The target was glucose-inhibited division protein B from Halomonas.

Target sequence: MVVLALLALTACSDREEKVRQATLAVLVNQAEQLDGSRVATQGVVRHFEDPLHYWIEDEDLNRVEIFPHERIAPHLGETVRVVGVFEYSSAEGRRVTLESVEPIKTP

Starting nanobody, numbered sequentially along its chain: EVQLVESGGGLVQAGGSLRLSCAASGRTLRFFDFGWFRQAPGKERTFVARIFSDDGSTYYADSVKGRFTISRDNAKNTVYLQMNSLKPEDTAIYYCAAPDVRMVRFDQTYWGQGTQVTVSS

Predicted starting complex, target first:
Amino acid sequence: MVVLALLALTACSDREEKVRQATLAVLVNQAEQLDGSRVATQGVVRHFEDPLHYWIEDEDLNRVEIFPHERIAPHLGETVRVVGVFEYSSAEGRRVTLESVEPIKTP
Amino acid sequence: EVQLVESGGGLVQAGGSLRLSCAASGRTLRFFDFGWFRQAPGKERTFVARIFSDDGSTYYADSVKGRFTISRDNAKNTVYLQMNSLKPEDTAIYYCAAPDVRMVRFDQTYWGQGTQVTVSS
């Protein structure tokens, strides 16, 4: 019975690790609460070269860095939907490590 | 450090014009985007216009497109918002913002103290 309960909890845990839909505003305003979560979000890909880094942003200046650079760089200037692990700390800021990225059409 | 000082606000009749200025001090403009935001009483601050540091392109909220023009003078470290055909709904405190494009992960954005624009009907 205990072994079956542990297996059931493991299966439920896998299903409960679904991707959270979150705007950039939510990621900025709830960064501590969302640290470590898998998220889906969207924004326009920007970069700066010195130092090299990429981020996505919305009109309200909400910004999240995107890693790895080789996965996001082809999308520079595009509006994209990204899925990945969101992390926040005072030392590293807000970032998403990509699991997937796709361009989306502007309405 | 960067300091932003807005000026040019005031009281104007509907249909009139105002030109806002945002004087930046401390750092060169090439490391910052610039934008104008506004906040009406009891409401959240909303986007008005941006000018991008990398290519100088401009972007506007739909509510001001065709009436407002953002520009900058790099020699004077000053960003402008020309506001034409003003409407009572444009009444707000207008803020200049300068997001640092080198330090995005720390979300370093400098804001001015704001300048009041009041449009009477």
């Amino acid at each position: 019975m205990v072994v079956l309960a542990l297996l059931a909890l493991t299966a439920c845990s896998d299903r409960e690790e679904k991707v959270r839909q979150a705007t950039l505003a939510v990621l900025v305003n709830q960064a501590e609460q969302l640290d470590g979560s898998r998220v889906a979000t969207q924004g326009v890909v920007r970069h700066f070269e010195d130092p090299l880094h990429y981020w996505i942003e919305d009109e309200d200046l909400n910004r999240v860095e995107i890693f790895p650079h080789e996965r996001i760089a082809p999308h520079l200037g595009e509006t994209v939907r990204v899925v990945g692990v969101f992390e926040y700390s005072s030392a590293e800021g807000r970032r998403v490590t990509l699991e997937s990225v796709e361009p989306i059409k502007t309405p | 450090e960067v300091q932003l000082v807005e000026s040019g606000g005031g009281l104007v009749q509907a249909g009139g014009s105002l030109r806002l200025s945002c004087a930046a001090s401390g750092r060169t403009l090439r490391f910052f985007d610039f934008g104008w935001f506004r906040q009406a009483p009891g409401k959240e601050r909303t986007f008005v216009a941006r000018i991008f540091s990398d290519d100088g392109s401009t972007y506007y909220a739909d509510s001001v497109k065709g009436r407002f023009t953002i520009s900058r003078d790099n020699a004077k470290n000053t960003v402008y918002l020309q506001m034409n055909s003003l409407k009572p709904e444009d009444t707000a405190i207008y803020y200049c913002a300068a997001p640092d494009v080198r330090m995005v992960r720390f979300d370093q954005t400098y804001w001015g103290q704001g300048t009041q624009v009041t449009v009477s009907s």

Every structure and every effect on binding described here came from computation, and none was measured in an experiment.

The first mutant carried V101L in the binder's CDR3, and predicted binding was improved. Valine had rested against the target's Phe48 and Trp55 while its backbone hydrogen-bonded to the target's His53. Leucine kept all of these partners, so its extra carbon probably filled the space beside the aromatic rings better. Although binder Asp54 lost a salt bridge to target Arg46, this mutant became the running best.

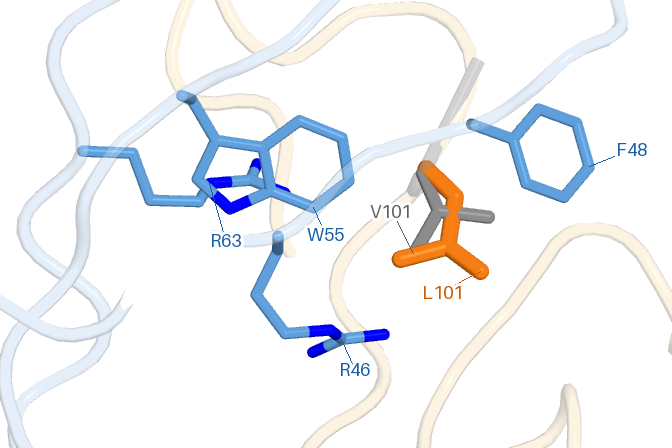
V101L, with the old side chain in gray, the new one in orange, and target Arg46, Phe48, Trp55 and Arg63 in blue. Only one of the repeated predictions is pictured each time, with dashes for its possible hydrogen bonds; the discussion ignores those that don't recur across predictions.

Combining D33T in CDR1 with R50K in CDR2 greatly reduced predicted binding. The neutral threonine could not replace Asp33's salt bridge to target Arg46. Lysine preserved Arg50's salt bridge to target Glu57, but traded contact with target Leu61 for a hydrogen bond to the backbone of target Asp58. Binder Asp54 and Asp55 paired with Arg46 instead, apparently without making up the loss. This mutant alone could not separate the two changes.

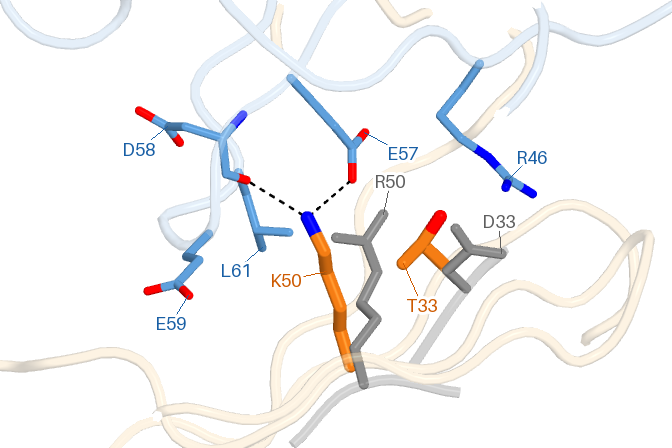
D33T and R50K with target Arg46, Glu57, Asp58, Glu59 and Leu61.

P99I, in CDR3, was predicted to be deleterious. Like proline, isoleucine lay against target Leu61. However, the backbone of neighboring binder Asp100 lost its hydrogen bond to target Arg63, which bonded to binder Thr109 instead. Proline's ring restricts the backbone, and it may have held this stretch of the loop in a useful shape.

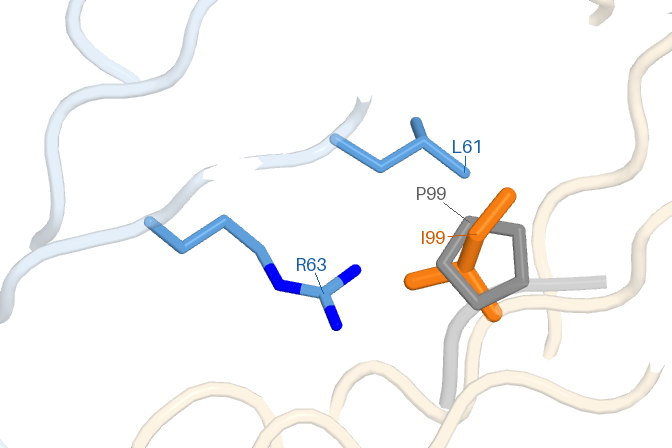
P99I beside target Leu61 and Arg63.

When D33T was made alone, predicted binding was again greatly reduced. The change removed the carboxylate that had paired with target Arg46, and the complex could no longer be modelled reliably. Replacing Asp33 was thus damaging even with binder Arg50 intact, which suggested that the charge pair was an anchor.

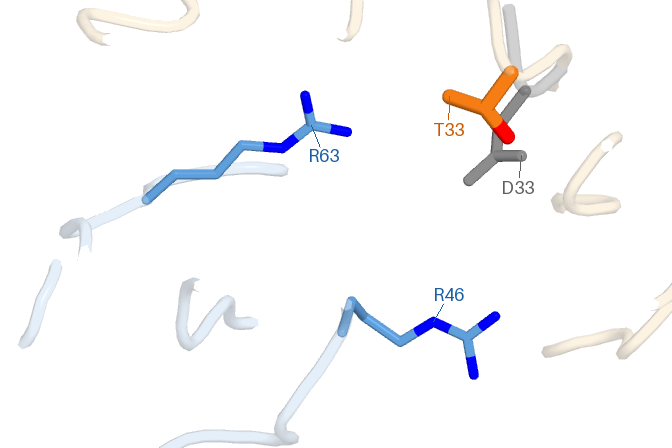
D33T with target Arg46 and Arg63.

The CDR3 change P99A was predicted to be strongly deleterious. Alanine gave up proline's contact with target Leu61 and only grazed target Arg63, and the backbone bond from binder Asp100 to Arg63 disappeared again. New links from binder Asp33 to Arg63 and from binder Arg105 to the backbone of target Arg94 did not compensate. Proline plausibly supplied both loop shape and nonpolar contact: isoleucine retained one of these, and alanine neither.

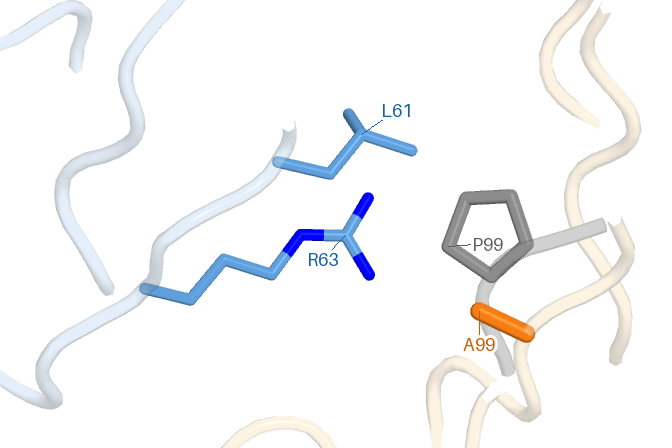
P99A with target Leu61 and Arg63.

A mutant pairing F52P in CDR2 with D107E in CDR3 showed a large reduction in predicted binding. Phe52 had lain against target Arg46, and Asp107 had formed salt bridges with target Arg63 and Arg94. No trustworthy arrangement of the complex emerged afterward. Proline might have distorted CDR2, or the longer glutamate might have misplaced its charge, but neither change was tested alone.

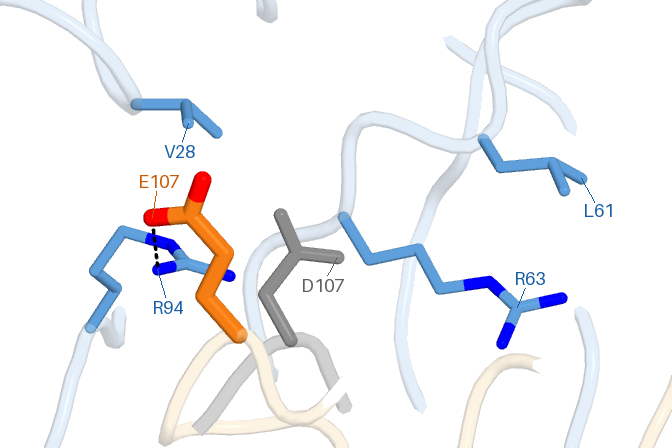
D107E with target Val28, Leu61, Arg63 and Arg94.

With A97M, at the base of CDR3, predicted binding was reduced. Alanine had scarcely reached target Leu61, whereas methionine settled against it. Meanwhile, binder Asp100 lost its backbone bond to target Arg63. The larger side chain may have gained its hydrophobic contact at the price of shifting the loop.

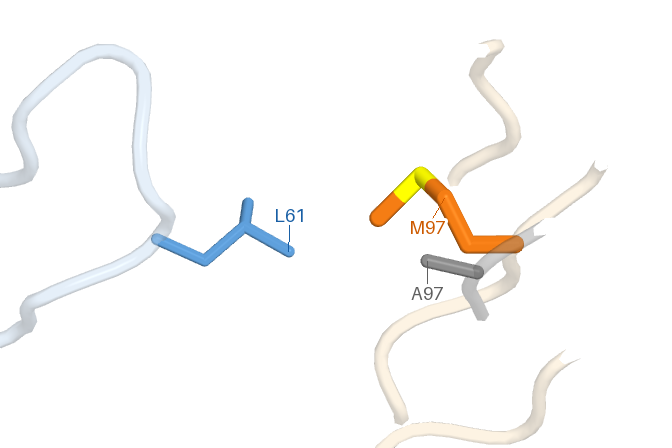
A97M beside target Leu61.

D33Q, in CDR1, was predicted to be highly deleterious. Glutamine can form hydrogen bonds but has no negative charge to offer target Arg46, and the binder could not be placed on the target with confidence. Two neutral residues of different shapes had now fared alike, strengthening the inference that Asp33's charge mattered.

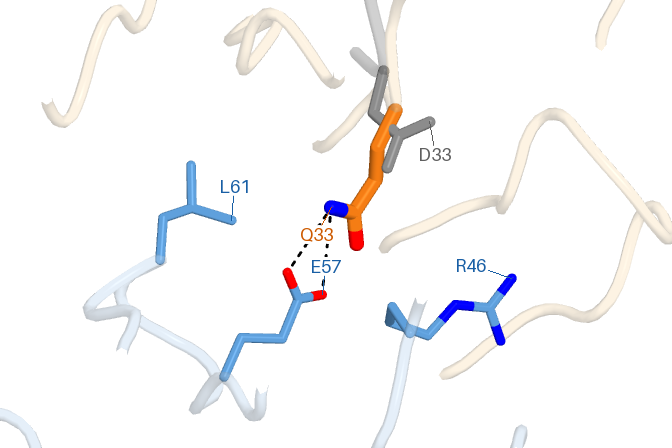
D33Q with target Arg46, Glu57 and Leu61.

The CDR2 change Y59D reduced predicted binding. The binder's tyrosine had made no lasting contact, but aspartate brought a negative charge close to the target's Glu59, making repulsion a likely cause. The backbone bond between binder Asp100 and target Arg63 was also lost. The running best still carried only V101L.

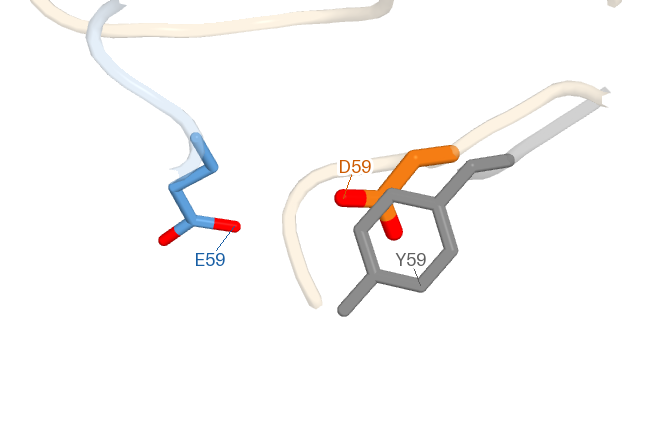
Y59D near target Glu59.

T109I, in CDR3, was predicted to be beneficial. Threonine had only brushed target Leu61 and Arg63, while isoleucine nestled against Leu61. Both side chains branch near the backbone, so the change probably added nonpolar surface with little disturbance to the loop. Unlike A97M, it reached Leu61 without costing binder Asp100 its hydrogen bond, and it joined V101L in the running best.

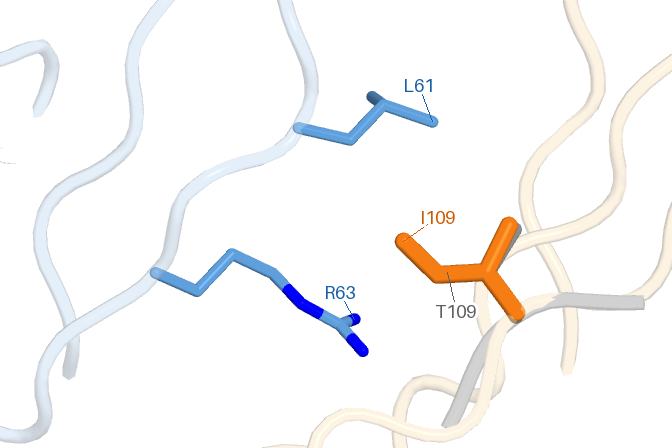
T109I beside target Leu61 and Arg63.

Making F52Y in CDR2 together with M103Y in CDR3 improved predicted binding. Tyr52 maintained the ring's contact with target Arg46 and added a hydrogen bond to target Glu57, a natural partner for a hydroxyl. Met103 had been in marginal contact with target Arg63, and Tyr103 found no consistent partner. The new bond offered a plausible explanation, but neither change was isolated. Both were carried forward.

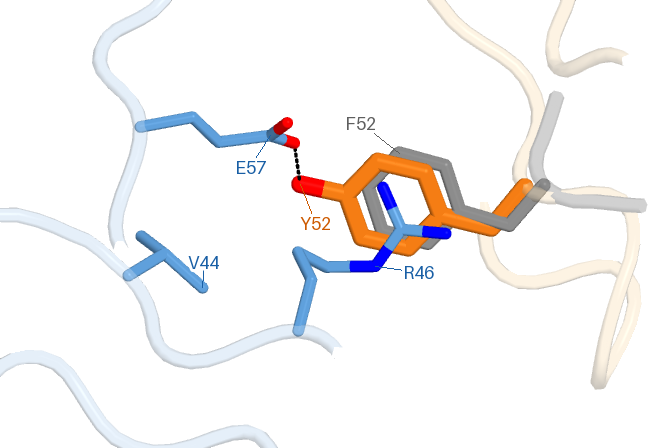
F52Y with target Val44, Arg46 and Glu57.

Predicted binding was reduced by L101V, which restored the original CDR3 residue. Valine still touched target Phe48 and Trp55 and kept the backbone bond to target His53. Elsewhere, binder Arg50 gained contacts with target Asp58 and Glu59, but binder Asp33 and Asp100 lost their respective links to target Arg46 and Arg63. Leucine had now been preferred in two backgrounds, consistent with a better fit against the aromatic patch.

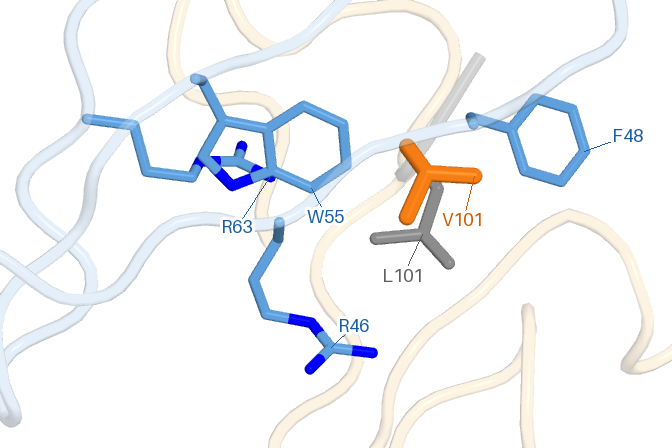
L101V with target Arg46, Phe48, Trp55 and Arg63.

R105G, also in CDR3, was predicted to be deleterious. Arginine had lain along target Glu92 and formed a salt bridge with it, whereas glycine made only a backbone hydrogen bond with target Arg94. Binder Asp107 also lost its salt bridge to target Arg63 and its close fit against Arg94. Gains at binder Arg50 and Val104 seemingly could not replace a positive side chain beside this acidic part of the target.

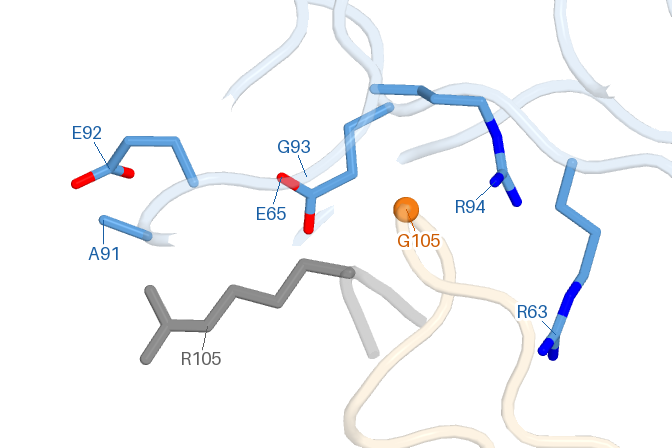
R105G with target Arg63, Glu65, Ala91, Glu92, Gly93 and Arg94.

R50Y in CDR2 and I109F in CDR3 together greatly reduced predicted binding. Arg50 had paired with target Glu57, and both original residues had touched target Leu61. The mutant's placement was too uncertain to assign new contacts. Loss of the salt bridge and crowding of two rings around Leu61 were both possible causes.

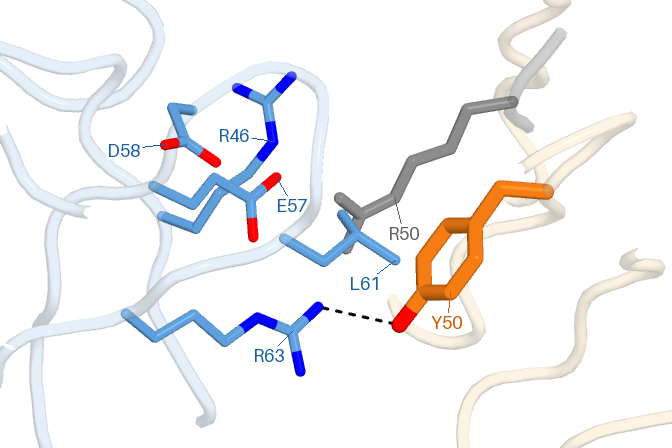
R50Y with target Arg46, Glu57, Asp58, Leu61 and Arg63.

For the CDR3 mutant Q108Y, predicted binding was reduced. Glutamine and tyrosine alike made only glancing contact with target Arg63. Farther away, binder Arg30 gained a salt bridge to target Asp50, and binder Arg105 gained contacts with target Glu65 and Glu92. Binder Asp107 lost its bridge to Arg63 and its packing against target Arg94. These mixed shifts did not clearly explain the outcome.

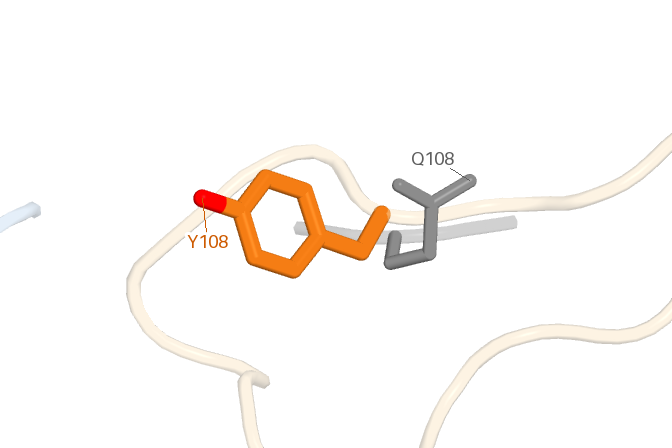
Q108Y, with no target residue near enough to be drawn.

Q108N, at the same position, was predicted to be beneficial and entered the running best. Asparagine also only skimmed target Arg63, but the backbone of binder Tyr103 now bonded to that arginine, and binder Val104 and Arg105 pressed against target Glu65. Binder Asp107 lost the same contacts as with Q108Y, so those losses alone could not explain the opposite outcomes. The shorter side chain may have acted indirectly, by letting CDR3 settle differently.

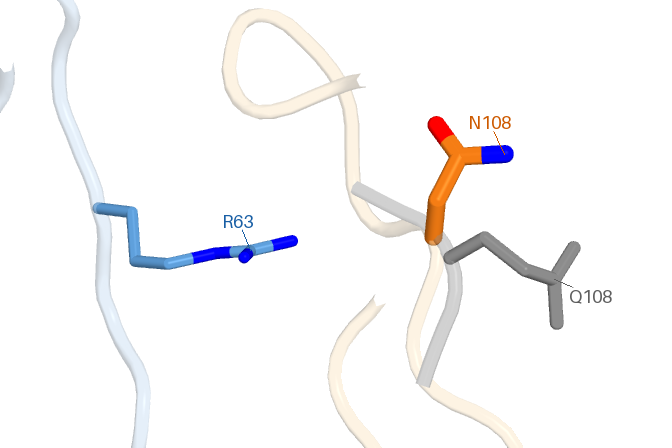
Q108N near target Arg63.

The combination of F31L in CDR1 and R105K in CDR3 reduced predicted binding. Leucine retained Phe31's contact with target Phe48. Arg105 had by now spread across target Glu65, Phe67, Glu92 and Gly93, forming salt bridges with both glutamates and a backbone bond with target Arg94. Lysine held only Glu92, and binder Phe106 lost its contacts with Glu92, Gly93 and Arg94. Arginine's broad guanidinium group probably offered more than charge, although a cost from F31L could not be excluded.

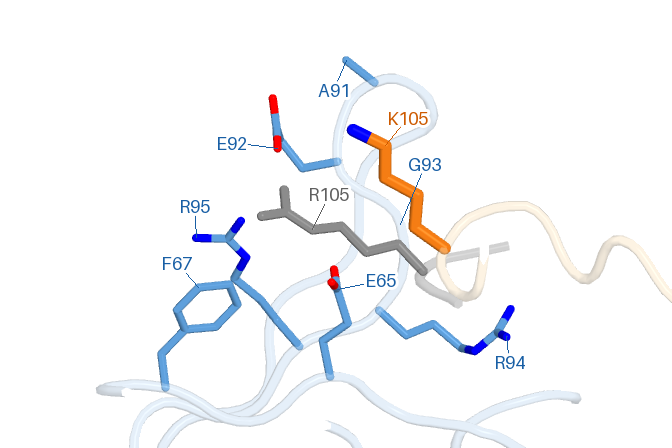
R105K with target Glu65, Phe67, Glu92, Gly93, Arg94 and Arg95.

The best design overall carried F52Y, V101L, M103Y, Q108N and T109I. Its interface was modelled with confidence, and its predicted binding was greatly improved over that of the starting nanobody.

Final sequence: EVQLVESGGGLVQAGGSLRLSCAASGRTLRFFDFGWFRQAPGKERTFVARIYSDDGSTYYADSVKGRFTISRDNAKNTVYLQMNSLKPEDTAIYYCAAPDLRYVRFDNIYWGQGTQVTVSS

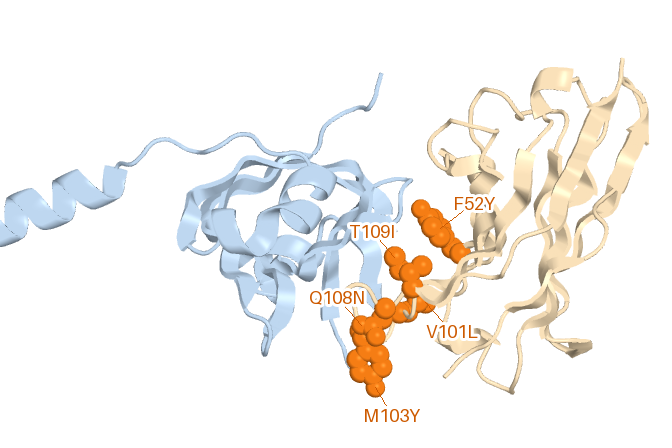
The whole final complex, with the target in pale blue, the binder in pale orange, and side chains that differ from the start as orange spheres.

Taken together, the predictions favored a binder that matched the target's charges locally. The clearest requirement was Asp33 opposite target Arg46. Arg105 suited the target's Glu65 and Glu92, while Arg50 faced target Glu57 and Asp107 faced target Arg94, although those two binder residues were changed only in combination with others. The best design also kept an aromatic ring at binder position 52 against Arg46, but the tyrosine's hydrogen bond to Glu57 did not persist in the final model.

Two nonpolar patches favored closely fitting side chains. Target Phe48 and Trp55 preferred leucine to valine at binder position 101, with binder Phe31, Arg102 and Val104 covering the same patch. Target Leu61 preferred isoleucine to threonine at position 109, alongside binder Pro99 and the framework residue Phe37. The shape of CDR3 also appeared to matter, with proline favored at 99, asparagine at 108, and the backbones of Asp100 and Tyr103 bonded to target Arg63.

The predictions argued against neutralizing binder Asp33, replacing Pro99, stripping the side chain from Arg105, placing an acid beside target Glu59, or adding bulk at binder positions 97 and 108. They favored added nonpolar contact where it left the Asp33 salt bridge and the backbone bonds of CDR3 in place.